The target was a nuclear transport factor 2 family protein from Sphingobacteriaceae.

Target sequence: MKTAKYIVLKFIESLNREDFDAAHELLAKDMTFEGVLGSRNGSDSYIADMRKMKLKYNIKEVMTNGNHVAVFYCINMGGKEIFSAGWYHIENECISKFKVVFDPRPLLEAVEAKK

Starting antibody Fv, numbered sequentially along each chain: VH: DVQLQESGPSLVKPSQTLSLTCSVTGDSITIYPWSWIRKFPGNRLEYMGYVYVNGNIGYNPSLKSRISITRDTSKNQYYLDLNSVTTEDTATYYCANYFNEYWGQGTLVTVSA VL: DIVLTQSPATLSVTPGNSVSLSCRASQSVRSVMHWYQQKSHESPRLLIKYATELHSGIPSRFRGRGRGTRFRLSINSVETEDFGMYFCQQAYSVLDTFGGGTKLEIK

Computed backbone of the complex, before any changes:
Amino acid sequence: MKTAKYIVLKFIESLNREDFDAAHELLAKDMTFEGVLGSRNGSDSYIADMRKMKLKYNIKEVMTNGNHVAVFYCINMGGKEIFSAGWYHIENECISKFKVVFDPRPLLEAVEAKK
Amino acid sequence: DVQLQESGPSLVKPSQTLSLTCSVTGDSITIYPWSWIRKFPGNRLEYMGYVYVNGNIGYNPSLKSRISITRDTSKNQYYLDLNSVTTEDTATYYCANYFNEYWGQGTLVTVSA
Amino acid sequence: DIVLTQSPATLSVTPGNSVSLSCRASQSVRSVMHWYQQKSHESPRLLIKYATELHSGIPSRFRGRGRGTRFRLSINSVETEDFGMYFCQQAYSVLDTFGGGTKLEIK
């Protein structure tokens, strides 16, 4: 049986290397995500977003309590490093829900598209 | 609730830049991903590009050398620039949120000498 | 690019009858398929999101089903306001793509 910590770290590692199919396998089909910039219900909708956002995570600390995992990480979003905290819940060796918090103000400024 | 309205020229000459504005009312543009979509004569729809709330931008590879999508949150607007247009760029241009729940009315842009 | 093939290109139906429209993807899009109606001189109108989820304000006679590569939009007891174009769209890949459309017309 894989630990809750293993599941979450594998999920983040998969997102970092853009292996979205591997990341998808670690999510429950009916999982829920709550984020600062929006929420998603279901693994299909969450992974569709991740394929477009291509977030990169630099893990700072990981803490566990039973089937709960808290991760403090910097997320690279649009070229900015954003200190964030994620709270993951594991059921049946899959992520069943998680919430991410961070200060969104650096991301809400005007954006010019790169060519 | 949320309304999007495209504005810009209806006629552009070949080799010029097509510039369109999407004005959003009823909510802040900071809470939706945005996209530009065009419909060619003959009813073919083409997704042109998007910008997510996190600032990540993606373009249709066929347009990547010519397209730019930007936004100005203080004006609640986002923009499309398409450089070096040809008559093949004649289409109705729509702005929409990412989930395409809200669409603008569309603006026909004709590229002609 | 993920190619979406809609069939039939045109579907003629008498109001009150039921129809089913097909959309096939060149590779799996899981459940990330959306359906739109577009009438002449109007913007597209979202009907179904994520293959099966009826969008707010859309009549319950519309029903979506499918997963992977094969999707259908059903309209039970077609009404006169239902005639127009229907498009599927996948949003699974980085580049969204649309099907070529099905024209629903009065028989």
């Amino acid at each position: 049986m894989k630990t809750a910590k293993y599941i979450v770290l594998k999920f983040i590692e998969s997102l970092n290397r853009e292996d979205f199919d591997a990341a998808h396998e670690l999510l429950a089909k009916d999982m829920t995500f709550e984020g600062v910039l929006g929420s998603r219900n279901g693994s299909d909708s969450y992974i569709a977003d991740m394929r477009k956002m291509k977030l990169k995570y630099n893990i700072k600390e990981v803490m566990t309590n039973g089937n709960h995992v808290a991760v403090f990480y910097c997320i690279n979003m649009g070229g900015k490093e954003i200190f964030s905290a994620g709270w993951y819940h594991i059921e049946n060796e899959c992520i069943s829900k998680f919430k991410v918090v961070f200060d969104p103000r650096p991301l809400l400024e005007a954006v010019e598209a790169k060519k | 609730d949320v309304q999007l309205q495209e504005s810009g020229p209806s006629l552009v000459k070949p080799s010029q830049t097509l510039s369109l504005t999407c004005s959003v009312t009823g909510d802040s543009i900071t809470i939706y991903p945005w996209s530009w979509i065009r419909k060619f004569p003959g009813n073919r729809l083409e997704y042109m590009g998007y910008v997510y709330v996190n600032g990540n931008i993606g373009y249709n590879p066929s347009l990547k050398s010519r397209i730019s999508i930007t936004r100005d949150t203080s004006k609640n607007q986002y923009y499309l620039d398409l450089n070096s247009v040809t008559t093949e760029d004649t289409a109705t241009y729509y702005c929409a949120n990412y989930f395409n729940e809200y669409w603008g009315q569309g603006t026909l842009v004709t590229v002609s000498a | 690019d993920i190619v979406l093939t809609q069939s039939p290109a045109t579907l003629s139906v008498t109001p009150g009858n039921s129809v089913s429209l097909s959309c096939r993807a060149s590779q799996s899009v899981r459940s990330v398929m959306h359906w739109y109606q577009q009438k002449s001189h109007e913007s597209p109108r979202l009907l179904i999101k994520y293959a099966t989820e009826l969008h707010s304000g859309i009549p319950s006679r519309f029903r979506g089903r499918g997963r992977g590569t094969r999707f259908r939009l059903s309209i039970n007891s077609v009404e006169t306001e239902d005639f127009g174009m229907y498009f599927c769209q996948q949003a699974y890949s980085v580049l969204d793509t649309f099907g070529g459309g099905t024209k629903l017309e009065i028989k």

All structures and binding effects described here were predicted by computation, not measured.

The first mutant changed light-chain Y to W at position 92, in CDR-L3, and computed binding went up. The tyrosine had hydrogen-bonded to the target's D21 and R51. Tryptophan gave up those bonds but lay against D44, I47 and R51, suggesting that this helical surface favored a broader ring. The pose also shifted, so the gain may not have been purely local. This became the running best.

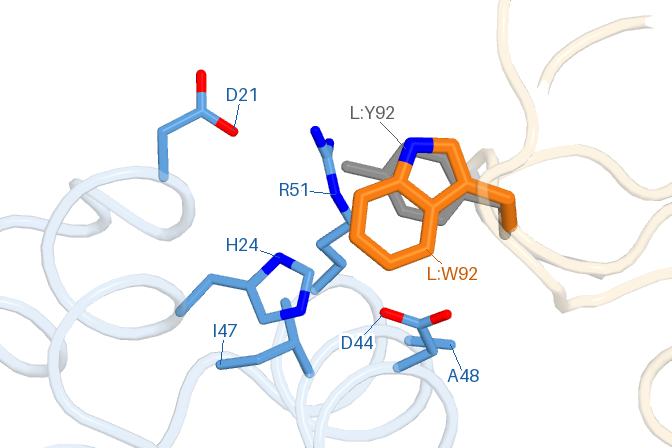
Light-chain Y to W at position 92 near target D21, D44, I47 and R51, with the old side chain gray, the new one orange and target residues blue. Here and below, any dashes link polar atoms that lie close in one sampled model; the text follows the consensus of the predictions, so the two can differ.

Next came light-chain V to G at position 32 with A to L at position 91. Computed binding fell steeply. V32, in CDR-L1, had rested on the target's D44 and A48, while A91, in CDR-L3, had only grazed A48 and K52. The mutant could not be placed reliably on the target, so its contacts offered no explanation.

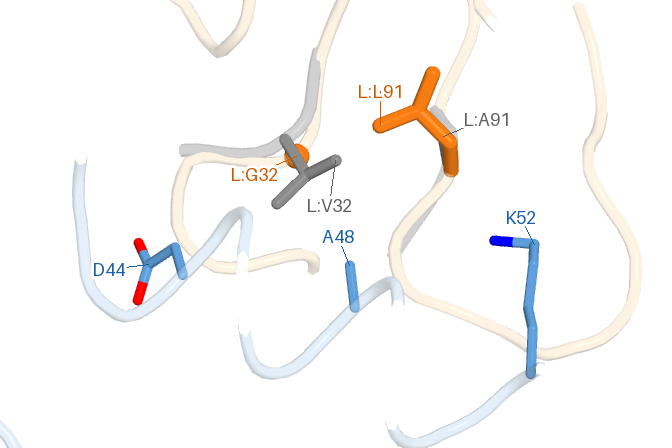
Light-chain V to G at position 32 and A to L at position 91, with target D44, A48 and K52.

With heavy-chain I to L at position 31 and light-chain V to E at position 94, computed binding went up sharply. The CDR-H1 isoleucine had brushed the target's L37, and leucine found no consistent partner. In CDR-L3, valine had hardly reached the target, whereas glutamate lay along R51 and formed a salt bridge with K54. An acid beside this basic patch was the likelier source of the gain, though the mutations were not separated. Both joined the running best.

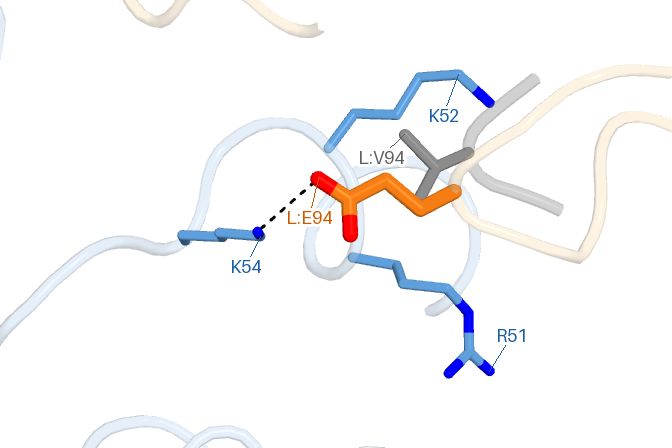
Light-chain V to E at position 94, with target R51, K52 and K54.

A mutant combining light-chain E to L at position 94 and D to E at position 96 sent computed binding far down. Leucine still touched the target's R51 but could not pair with K54. E96, also in CDR-L3, kept the aspartate's salt bridge to the target's K52, while heavy-chain N54 lost its hold on M77 and G78. The missing charge or the longer acid could each have contributed.

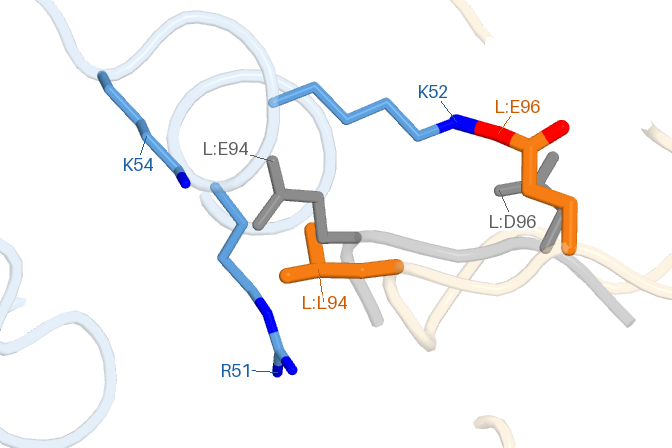
Light-chain E to L at position 94 and D to E at position 96, with target R51, K52 and K54.

Heavy-chain Y to D at position 98, together with light-chain E to V at position 94, lowered computed binding. The CDR-H3 tyrosine had touched and hydrogen-bonded to the target's D49. Aspartate, shorter and of the same charge as that partner, made no lasting contact. Valine again forfeited the salt bridge to the target's K54, so either loss could have mattered.

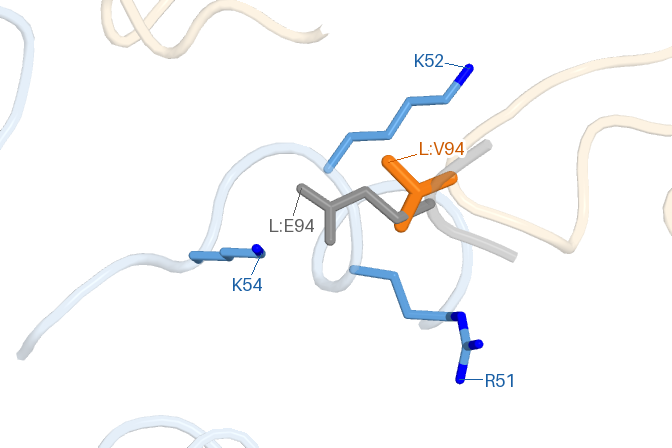
Light-chain E to V at position 94, with target R51, K52 and K54.

Computed binding went down with heavy-chain F to Y at position 99 and light-chain W to R at position 92. In CDR-H3, tyrosine kept the phenylalanine's contact with the target's R40 and added a hydrogen bond. R92 gained a salt bridge to the target's D21, but surrendered the tryptophan's contacts with H24, D44 and I47 and brought positive charge near R51. The new polar bonds apparently did not repay the lost surface.

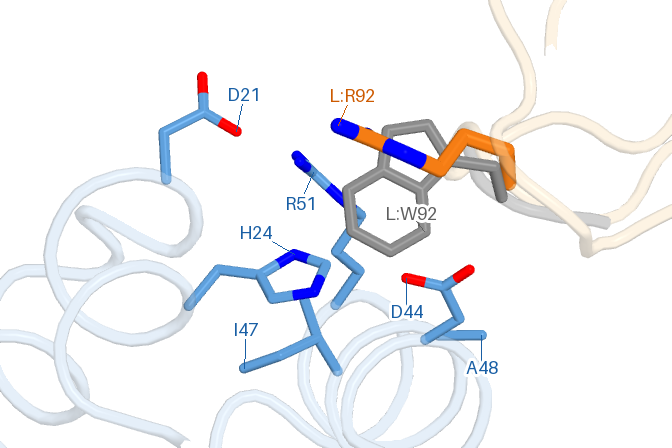
Light-chain W to R at position 92, with target D21, H24, D44, I47 and R51.

On its own, heavy-chain Y to I at position 50 caused a large drop in computed binding. This CDR-H2 ring had leaned against the target's K52, which isoleucine scarcely reached. The pose moved, and heavy-chain Y52 and N54 came away from the target's M53. The ring probably both supported the lysine and held its own loop in register.

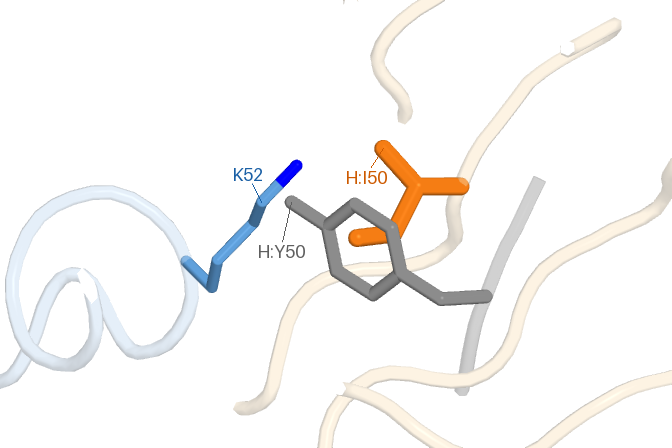
Heavy-chain Y to I at position 50, with target K52.

The next mutant carried heavy-chain N to S at position 54 and light-chain R to K at position 30. Computed binding rose. In CDR-H2, serine kept the asparagine's hydrogen bonds to the backbone of the target's M53 and G78, while letting go of L55 and M77. The CDR-L1 lysine touched the target's H24 as well as D44, and heavy-chain N56 settled against K54. Smaller side chains may have eased the fit, but neither mutation could be credited alone. The running best took both.

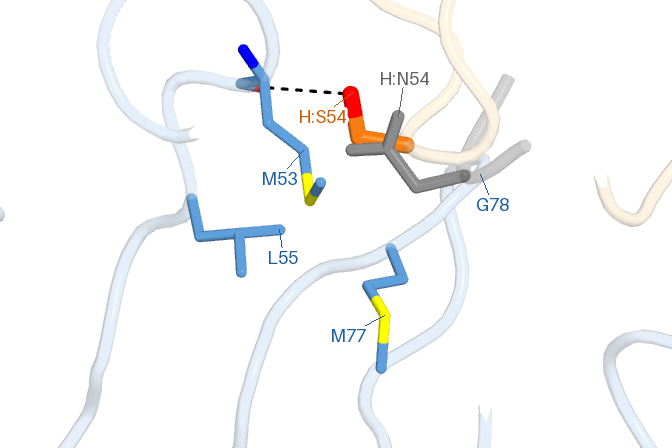
Heavy-chain N to S at position 54, with target M53, L55, M77 and G78.

After heavy-chain Y to R at position 52, computed binding went down heavily. The CDR-H2 tyrosine had hydrogen-bonded to the target's D49 and nestled against D49, K52 and M53. Arginine kept none of this and ended up near the like-charged K54, while heavy-chain S54 lost its backbone partners. The site seemed to need a ring with a polar tip.

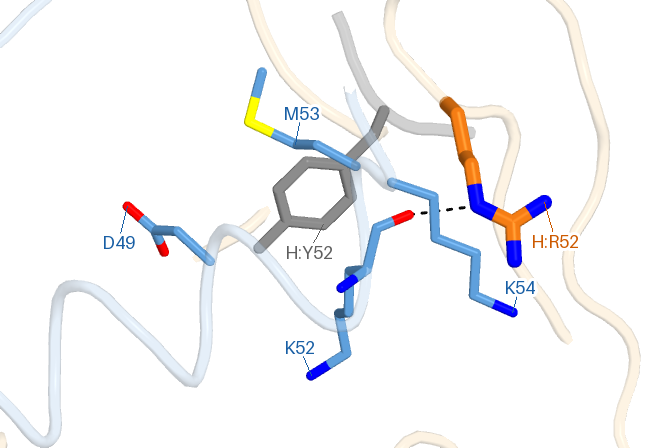
Heavy-chain Y to R at position 52, with target D49, K52, M53 and K54.

Light-chain D to W at position 96 lowered computed binding greatly. Tryptophan touched the target's K52 but could not replace the salt bridge. Bulk was evidently a poor substitute for a short acid at this lysine.

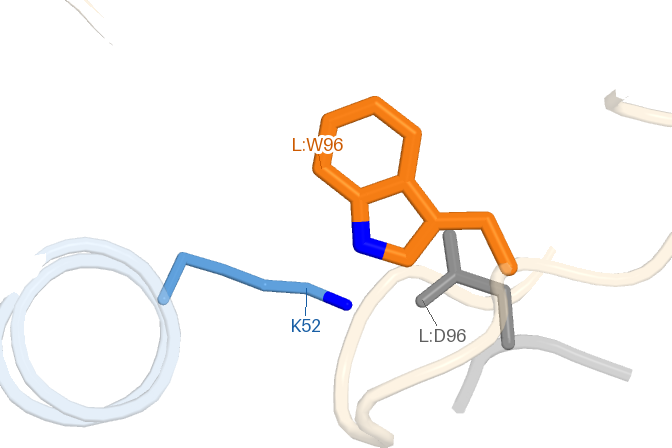
Light-chain D to W at position 96, with target K52.

Pairing light-chain V to F at position 32 with D to A at position 96 brought a steep fall in computed binding. No trustworthy pose emerged. Alanine removed the charge that had met the target's K52, and phenylalanine may have crowded the helix at D44 and A48, but neither idea could be checked against contacts.

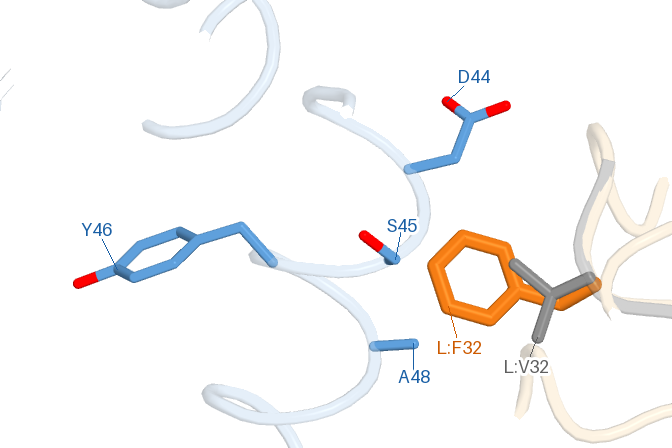
Light-chain V to F at position 32, laid onto the earlier design's pose, with target D44, S45, Y46 and A48.

Heavy-chain F to W at position 99 left computed binding essentially unchanged. The larger ring reached the target's R40, which phenylalanine by then only skimmed, but heavy-chain Y98 lost its contact and hydrogen bond with that arginine. One interaction seemed to have been traded for another, and F99 stayed.

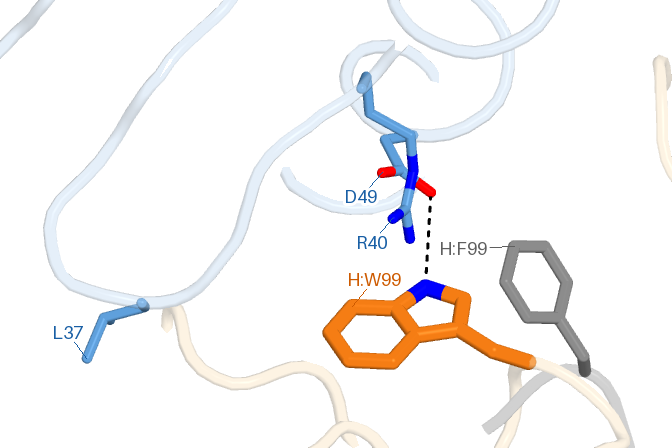
Heavy-chain F to W at position 99, with target L37, R40 and D49.

With heavy-chain Y to F at position 52 and light-chain E to R at position 94, computed binding dropped sharply. Phenylalanine stayed against the target's K52 and M53 but lacked the hydroxyl for D49. Arginine turned the salt bridge with the target's K54 into a meeting of like charges. Both were plausible costs, and their shares were unknown.

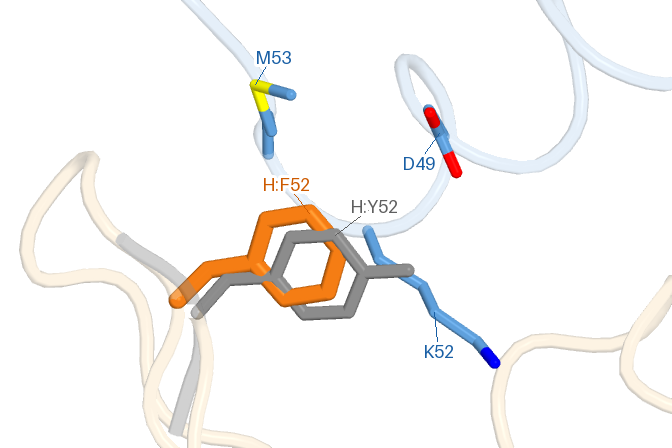
Heavy-chain Y to F at position 52, with target D49, K52 and M53.

Light-chain S to T at position 31 made no real difference to computed binding. Threonine preserved this CDR-L1 position's backbone and side-chain hydrogen bonds to the target's D44, although light-chain R67 lost its salt bridge there. Either small hydroxyl residue appeared to serve, and serine was retained.

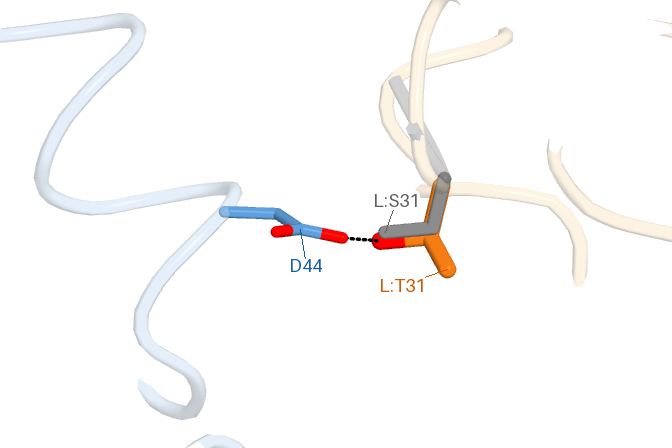
Light-chain S to T at position 31, with target D44.

Heavy-chain S to D at position 54 with light-chain K to S at position 30 took computed binding down. Aspartate lost the bonds to the target's M53 and G78, perhaps because a carboxylate cannot donate a hydrogen bond as serine and asparagine can. Light-chain S30 still touched the target's D44 but no longer reached H24, which may also have cost something.

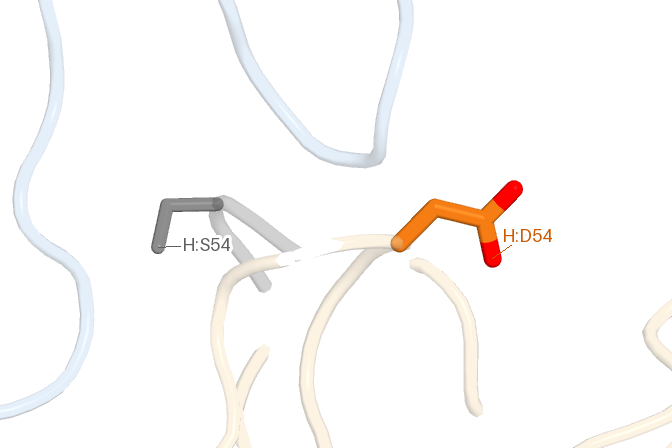
Heavy-chain S to D at position 54, with the old binder laid onto the new pose and no target residue close enough to draw.

The overall best carried heavy-chain L31 and S54 with light-chain K30, W92 and E94. Its computed binding was far above that of the starting design, and its interface was confidently predicted.

Final design: VH: DVQLQESGPSLVKPSQTLSLTCSVTGDSITLYPWSWIRKFPGNRLEYMGYVYVSGNIGYNPSLKSRISITRDTSKNQYYLDLNSVTTEDTATYYCANYFNEYWGQGTLVTVSA VL: DIVLTQSPATLSVTPGNSVSLSCRASQSVKSVMHWYQQKSHESPRLLIKYATELHSGIPSRFRGRGRGTRFRLSINSVETEDFGMYFCQQAWSELDTFGGGTKLEIK

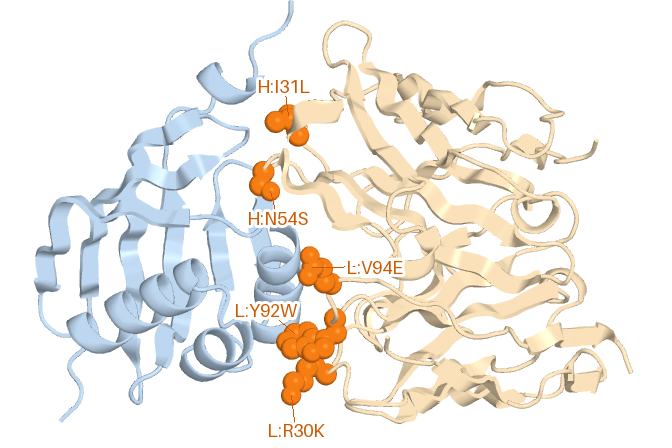
The whole final complex, with the target pale blue, the binder pale orange and side chains that differ from the start as orange spheres.

The predictions favored a binder built around the target's helical stretch from D44 to M53 and the following K54. The target's K52 was best met by a short acid at light-chain 96 and an aromatic ring at heavy-chain 50, and its K54 by glutamate at light-chain 94. Tryptophan at light-chain 92 covered the surface from H24 to R51, while tyrosine at heavy-chain 52 supplied both a ring for M53 and a hydroxyl for D49. A small neutral hydrogen-bond donor suited heavy-chain 54. Around the target's D44, the preferred light-chain residues were lysine at 30, serine or threonine at 31 and valine at 32, though that valine was never varied alone.

The predictions disfavored positive charge facing the target's R51 and K54, loss of the heavy-chain tyrosines at 50 and 52, and replacement of light-chain D96. Extra bulk toward the target's R40 brought no computed benefit.